# Side chains at the interface of a nanobody and the RNAP delta factor

The target is a bacterial RNA polymerase (RNAP) delta factor: MKYLLFINFNSGLMHNRGYKTLRDVIESIKQLIDDEGLNVKKEKLLNICELKKHLNSQDDYFGQLSNGTWFHIQPQDVFKVIK

The starting binder is a nanobody: QVQLQESGGGLVQAGGSLRLSCKASGITGIINVVTWYRQAPGKERELVALILDSGNTQTVDSVKGRFTISRDNVQNTVYLEMNNLKPEDTAVYYCNAADYEERKSYWGQGTQVTVSS

Folding the sequences together gives this model.
Amino acid sequence: MKYLLFINFNSGLMHNRGYKTLRDVIESIKQLIDDEGLNVKKEKLLNICELKKHLNSQDDYFGQLSNGTWFHIQPQDVFKVIK
Amino acid sequence: QVQLQESGGGLVQAGGSLRLSCKASGITGIINVVTWYRQAPGKERELVALILDSGNTQTVDSVKGRFTISRDNVQNTVYLEMNNLKPEDTAVYYCNAADYEERKSYWGQGTQVTVSS
């Protein structure tokens, strides 16, 4: 799996899951938004190009939905290249 | 700036135990989750266990019942207690601390665990 997606709910529950592609991560976040009763069009999600640009700097991405739920994308194949 | 220091790794025979520590310094906010990862030679880094600021924990199935994650808030230290160690547990173990409000996570340098048969 190339990506971990962490979801931290306001209830204090946390889910995590591995994905092979960033597209699958985005679709999972869209499903989360829908399951939470939120509107995907009103949430400020980065598109795949913007997310890929952010993650290529080897930084994790953190986003927060309008209901306070956090999501966190961690690339797993981007281990620190010390060069 | 938050800094993490892993310790407690070493060489141990199969069936043995180790306790890893992840000590945090420079904390200025809330650390929402601390996660232990491991990476064996030639393999991808994998999640092992995590602990939330609430105290709730999760462990992956492959180590469930053998590894326990815990936290000492006075010492700002997260522990990974590893029991009944197996050669396949051989890896460099890393801790990661995520601060959601700062939108940052921090890595330790890693500690080597080697389990001989």

The site lies mostly on the target's strands, where hydrophobic Leu4, Phe6, Met14, Phe62 and Trp70 mix with polar Asn8, Asn16, His72 and Gln74. The nanobody meets it with its framework and its three binding loops, CDR1, CDR2 and CDR3. All structures and binding changes here are computational predictions, not observations.

Each candidate is built from the best design so far, called the reference, and compared with it. Swapped residues are always the binder's, and the residues they touch are the target's. Numbering runs sequentially along each chain.

## The loops over Met14 and Phe62

The first candidate swaps valine 33 to arginine in CDR1 and glutamate 101 to aspartate in CDR3. Val33 rests on the target's Met14, and Glu101 grazes Trp70. Against the reference, this variant wins on predicted affinity, and both swaps carry forward. Arg33 lies against Phe6 and hydrogen-bonds to His72, while Asp101 still only grazes Trp70. Arginine's reach and polar tip plausibly suit this mixed surface, though neither swap is isolated.

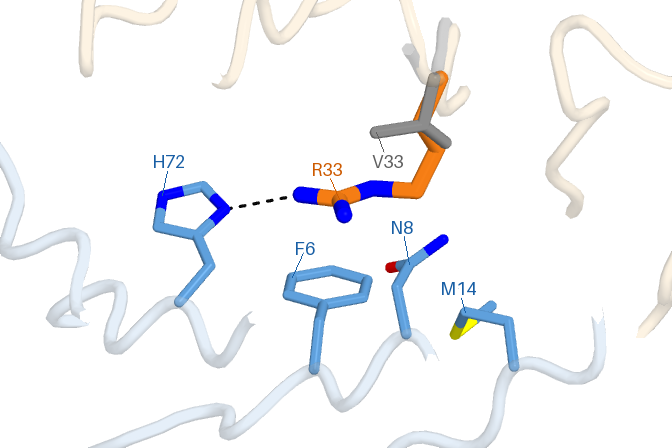
Valine 33 to arginine, with the old side chain gray, the new one orange, and target Phe6, Asn8, Met14 and His72 blue. Here and below, any dashes link polar atoms that lie close in one sampled model; the text goes by what most predictions agree on, which may be fewer bonds.

Next come alanine 98 to isoleucine and arginine 103 to leucine, both in CDR3. Ala98 sits against the target's Phe62; Arg103 lies on Phe62 and Trp70 and hydrogen-bonds to the Phe62 backbone. In this mutant, predicted binding is greatly diminished. No reliable pose emerges. Leucine's side chain cannot make that bond, and isoleucine may crowd a space suited to alanine.

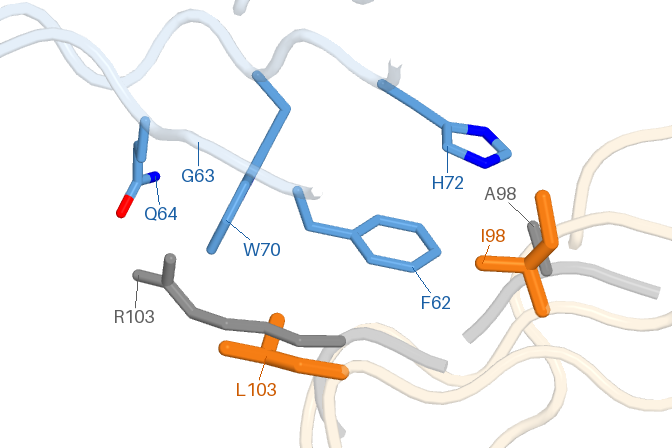
Arginine 103 to leucine and alanine 98 to isoleucine, near target Phe62 and Trp70.

Glutamine 58 to methionine in CDR2 is paired with tyrosine 100 to leucine in CDR3. Gln58 hydrogen-bonds to the target's Asn16 and Met14 backbone, while Tyr100 bonds to Asn8 and nestles against Asn8, Phe62 and Trp70. The prediction is a poorer binder than the reference. Met58 merely brushes Asn16, and Leu100 keeps the packing while binder Arg33 picks up a bond to Asn8. Losing glutamine's bonds or the aromatic ring could explain the decline.

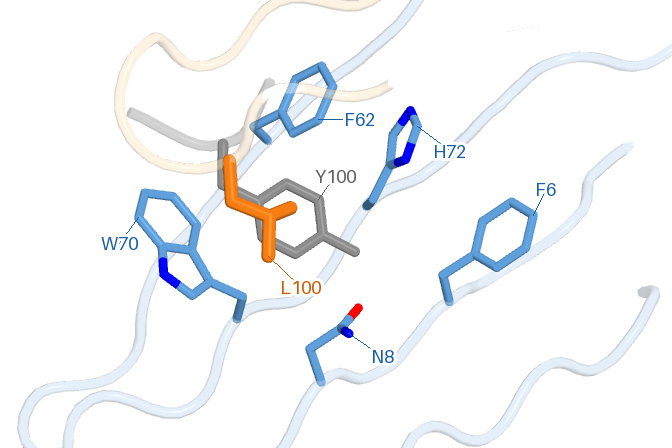
Tyrosine 100 to leucine, among target Asn8, Phe62 and Trp70.

## Around Phe6 and across to Asp60

This candidate combines arginine 33 to leucine, leucine 50 to isoleucine in CDR2, asparagine 96 to serine in CDR3, and arginine 103 to leucine. The old residues respectively touch the target's Phe6 and His72, Met14, Gln74 (lightly), and Phe62 and Trp70. The set is computed to be strongly affinity-reducing. The pose shifts, Leu33 just reaches His72, and the other new residues find no steady partner. Removing both arginines may release anchors that position the nanobody.

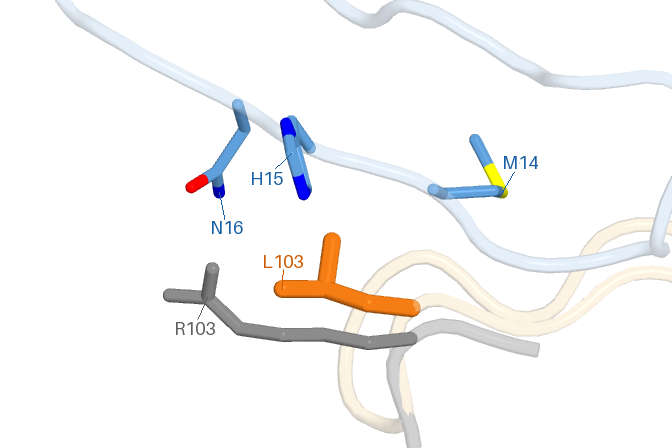
Arginine 103 to leucine, with the old binder laid onto the new pose, near target Met14, His15 and Asn16.

Arginine 33 to leucine now joins leucine 50 to glutamate, leucine 52 to methionine and asparagine 96 to aspartate. Both CDR2 leucines lean on the target's Met14, Arg33 meets Phe6 and His72, and Asn96 skims Gln74. These swaps are expected to lower affinity. New hydrogen bonds appear, including Glu50 to Asn16 and Asp96 to Gln74, and Asp96 forms a salt bridge with Lys80. However, Asp96 also approaches the negative Asp60, the His72 bond goes, and binder Leu47 leaves target Leu4 and Phe6. Repulsion and lost packing may outweigh the polar gains.

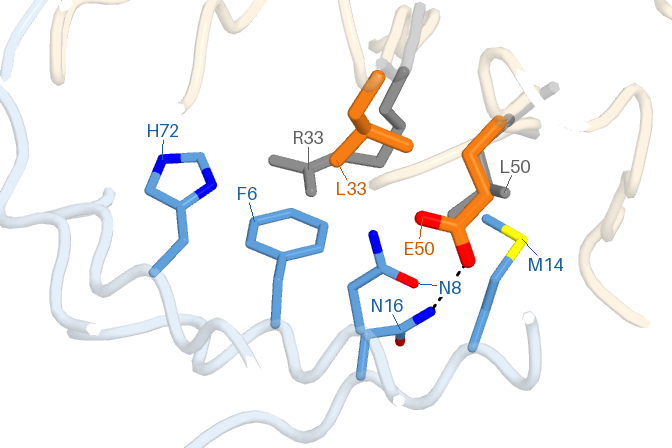
Leucine 50 to glutamate and arginine 33 to leucine, near target Phe6, Met14, Asn16 and His72.

The next swaps are arginine 33 to tyrosine, tyrosine 100 to isoleucine, aspartate 101 to glutamate and serine 105 to lysine. Arg33, Tyr100 and CDR3's Ser105 hydrogen-bond to the target's His72, Asn8 and Asp60 respectively; Asp101 grazes Trp70. Against the reference, the variant loses heavily on predicted affinity. It cannot be placed with confidence, so the cause is unclear, but offering lysine to Asp60 does not rescue the combination.

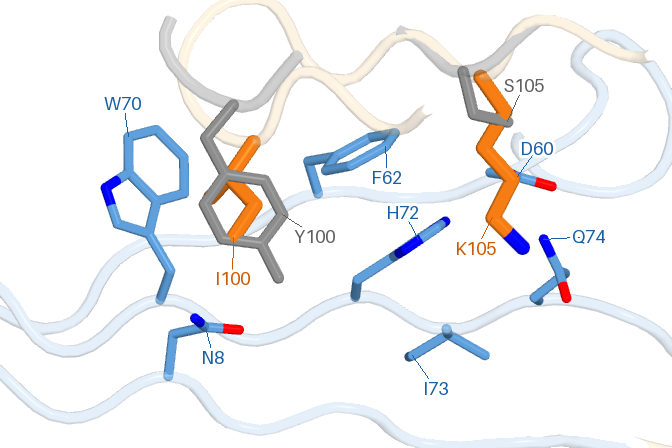
Tyrosine 100 to isoleucine and serine 105 to lysine, laid onto the reference pose, near target Asp60, Phe62 and Trp70.

## The Trp70 patch and the Met14 strand

Tyrosine 100 to phenylalanine removes only the hydroxyl that bonds to the target's Asn8. Predicted binding is enhanced, and this mutant becomes the reference. Phe100 retains the packing against Asn8, Phe62 and Trp70, and binder Arg33 now bonds to Asn8. The ring seems to be the useful part, since arginine can satisfy Asn8 without a hydroxyl being buried.

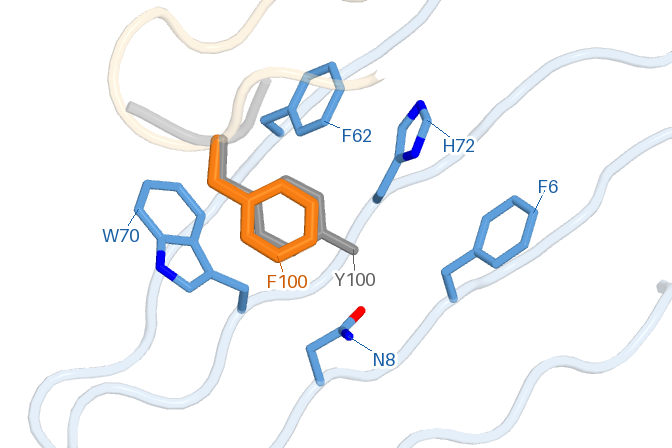
Tyrosine 100 to phenylalanine, among target Asn8, Phe62 and Trp70.

Glutamine 58 to leucine and phenylalanine 100 to glutamate follow. Gln58 bonds to the target's Met14 backbone and Asn16, and Phe100 lies against Asn8, Phe62 and Trp70. This is predicted to be a far poorer binder than the reference. With no dependable pose, chemistry suggests two costs: leucine lacks glutamine's bonding groups, and glutamate brings charge to an aromatic patch.

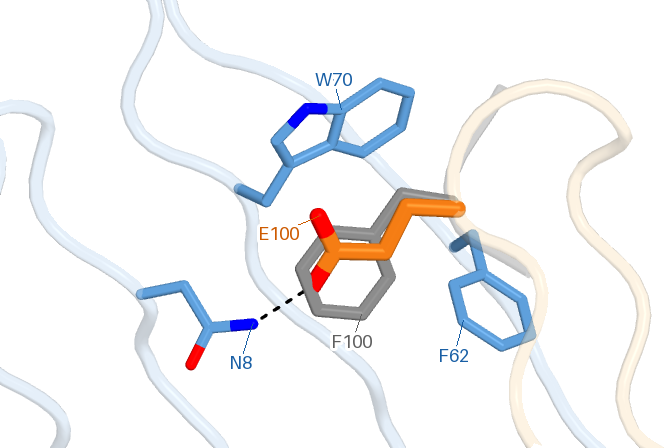
Phenylalanine 100 to glutamate, beside target Asn8, Phe62 and Trp70.

Another candidate swaps isoleucine 30 to serine, leucine 52 to aspartate, aspartate 101 to glutamate and glutamate 102 to arginine. Leu52 touches the target's Met14 and Asp101 grazes Trp70; Ile30 in CDR1 and Glu102 in CDR3 have no steady partner. The set is computed to be affinity-enhancing, and all four swaps enter the reference. Asp52 still touches Met14 and the others gain nothing, so the contacts do not explain the improvement.

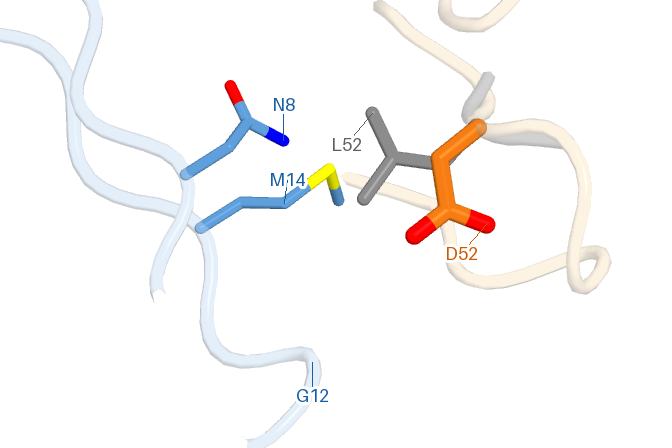
Leucine 52 to aspartate, near target Asn8, Gly12 and Met14.

Within CDR2, aspartate 52 to glutamine accompanies glutamine 58 to arginine. Both old residues rest on the target's Met14, with Gln58 also bonding to its backbone and to Asn16. The pair is expected to lower affinity sharply. No convincing complex results. Arginine is longer than glutamine and its side chain only donates hydrogen bonds, so it may fit this strand poorly.

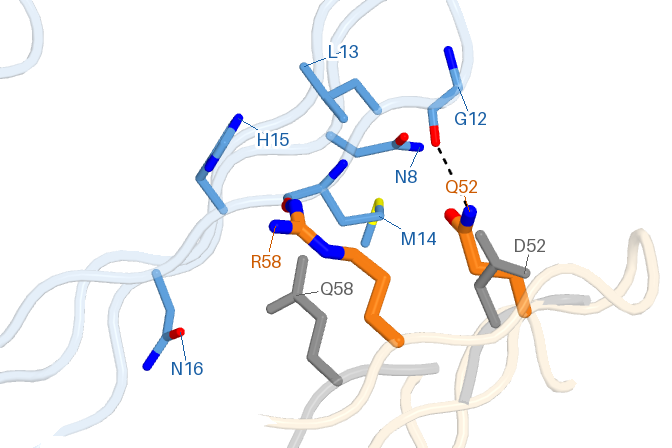
Glutamine 58 to arginine and aspartate 52 to glutamine, near target Met14, His15 and Asn16.

## CDR3 beside Phe62

Lysine 104 to tyrosine changes a CDR3 residue that only brushes the target's Phe62. Against the reference, this variant loses by a wide margin on predicted affinity. Its pose is uncertain, and so light a contact hardly explains the drop. Perhaps lysine supports the loop's shape or charge in a way a bulky ring cannot.

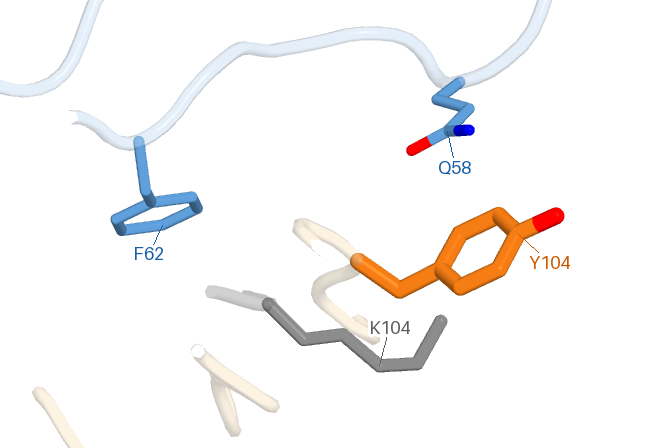
Lysine 104 to tyrosine, near the target's own Gln58 and Phe62.

Leucine 50 to isoleucine comes with arginine 103 to histidine. Leu50 now touches the target's Phe6 and Met14, while Arg103 holds Phe62 and Trp70. The mutant's modelled binding is greatly diminished. Ile50 keeps only Met14, binder Leu47 loses target Leu4, and His103 just skims His54, Tyr61, Phe62 and Gly63. Histidine is probably too short to reproduce arginine's packing and backbone bond, though either swap could contribute.

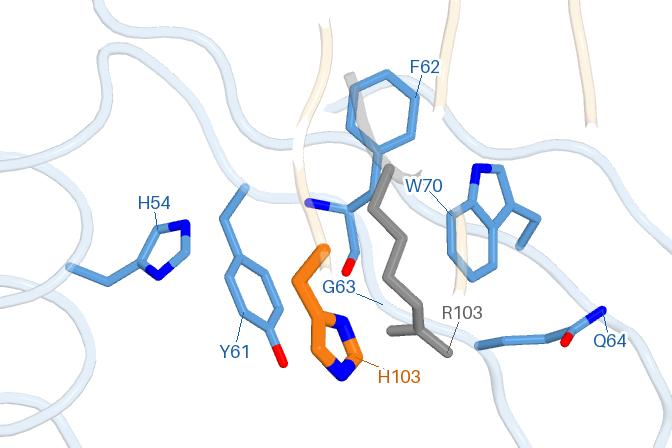
Arginine 103 to histidine, near target His54, Tyr61, Phe62 and Trp70.

## CDR1 and CDR3 around Asn8

Here the swaps are arginine 33 to threonine, aspartate 52 to leucine, glutamine 58 to glutamate and phenylalanine 100 to tyrosine. Arg33 and Phe100 share the target's Asn8, while Asp52 and Gln58 share Met14. The prediction is a poorer binder than the reference. Thr33 has no steady contact, Tyr100 misses Asn8, and Glu58 bonds only to Asn16, although Leu52 reaches Asn8 and Met14. The thinner hydrogen-bond network is a plausible cause.

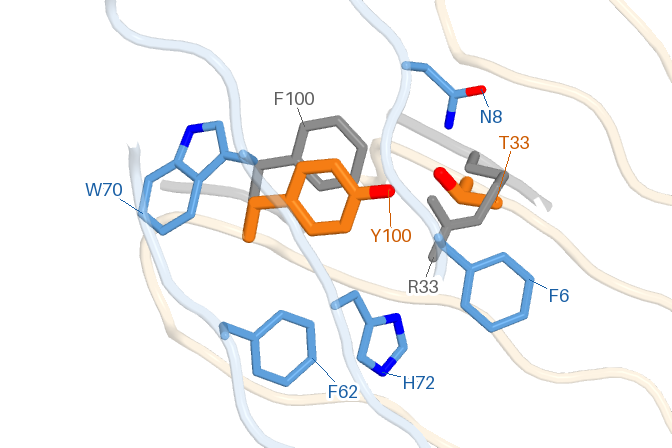
Phenylalanine 100 to tyrosine and arginine 33 to threonine, near target Phe6, Asn8, Trp70 and His72.

Arginine 33 to leucine, made alone, replaces a residue that lies on the target's Phe6 and bonds to Asn8 and His72. It is expected to leave affinity about intact, and the reference keeps arginine. Leu33 retains only Phe6. Elsewhere, binder Leu47 and Glu101 gain packing on target Asn16 and Trp70 respectively, while binder Ser105 loses Phe62. Arginine's bonds thus appear replaceable, and the earlier losses involving Leu33 probably depended on the accompanying swaps.

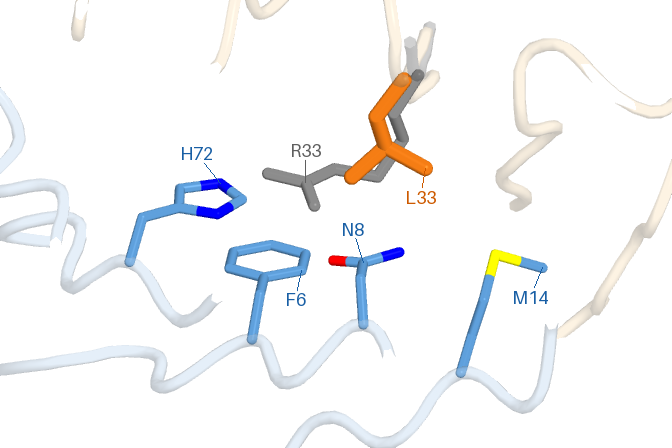
Arginine 33 to leucine, among target Phe6, Asn8, Met14 and His72.

Phenylalanine 100 to leucine and arginine 103 to tyrosine alter two residues that both cover the target's Phe62 and Trp70. Together they are expected to lower affinity greatly. No trustworthy pose is found. Leucine offers less flat surface, and tyrosine may be unable to reproduce arginine's backbone bond.

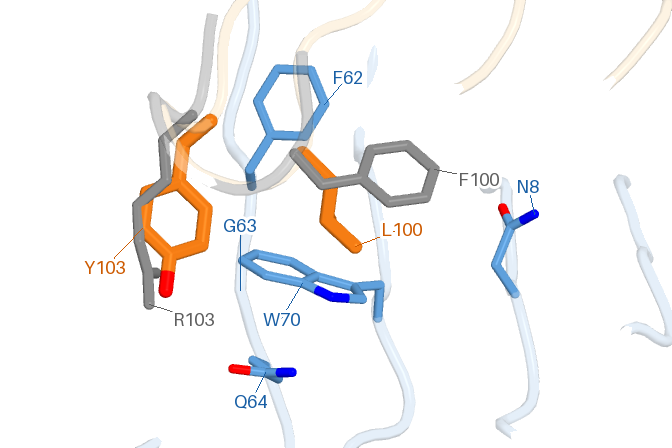
Arginine 103 to tyrosine and phenylalanine 100 to leucine, laid onto the reference pose, near target Asn8, Phe62 and Trp70.

A further candidate swaps arginine 33 to methionine, threonine 35 to methionine, asparagine 96 to serine and lysine 104 to tryptophan. Arg33 engages the target's Phe6, Asn8 and His72; the others lightly touch Phe6, Gln74 and Phe62 respectively. Against the reference, it loses heavily on predicted affinity. Its placement is unresolved, but the ring at 104 is a suspect, given the result with tyrosine there.

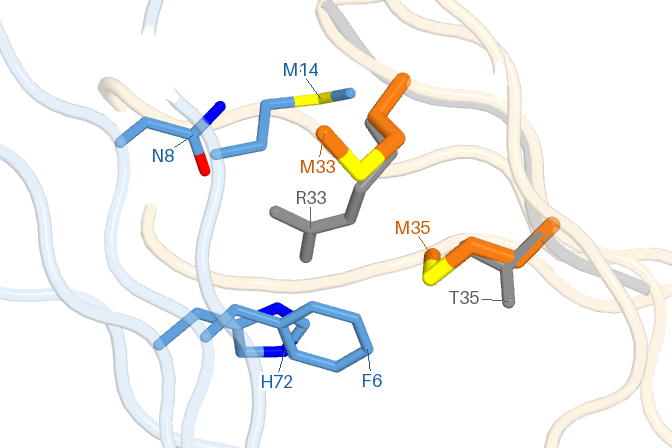
Arginine 33 to methionine and threonine 35 to methionine, laid onto the reference pose, near target Phe6, Asn8 and His72.

## The whole interface

The best design overall is: QVQLQESGGGLVQAGGSLRLSCKASGITGSINRVTWYRQAPGKERELVALIDDSGNTQTVDSVKGRFTISRDNVQNTVYLEMNNLKPEDTAVYYCNAADFERRKSYWGQGTQVTVSS

It differs from the start at Ser30, Arg33, Asp52, Phe100 and Arg102, with position 101 back at glutamate. It is predicted to bind far better than the starting nanobody, through a confidently modelled interface.

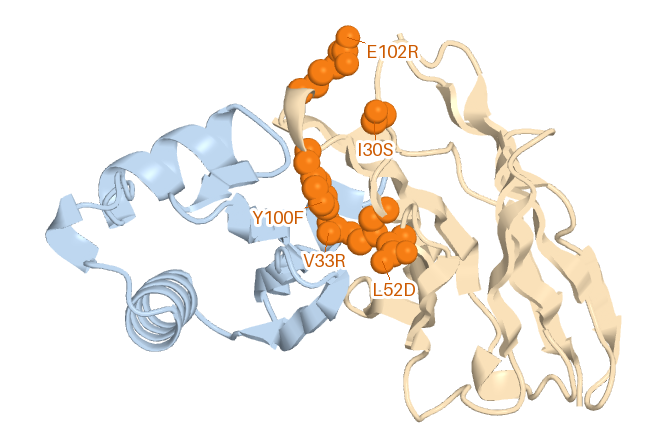
The final complex, with the target pale blue, the binder pale orange, and side chains that differ from the start as orange spheres.

The predictions favor covering the target's Phe62 and Trp70 with phenylalanine at binder position 100 and arginine at 103, beside a small Ala98. Position 33 appears to need a side chain that reaches target Phe6, as arginine and leucine can. Glutamine at 58 suits the target's Met14 backbone and Asn16, and leucine at 50 spans Phe6 and Met14. The evidence for 50, 58, 98 and 103 comes only from combined swaps. Binder Ser105 bonds to target Asp60, and framework residues Tyr37, Glu44, Arg45, Leu47 and Trp107, never varied, complete the interface.

The predictions disfavor a bulky ring at binder position 104 and, less certainly, charge at 100, replacement of Gln58 or Arg103, and new polar contacts gained at the cost of hydrophobic packing.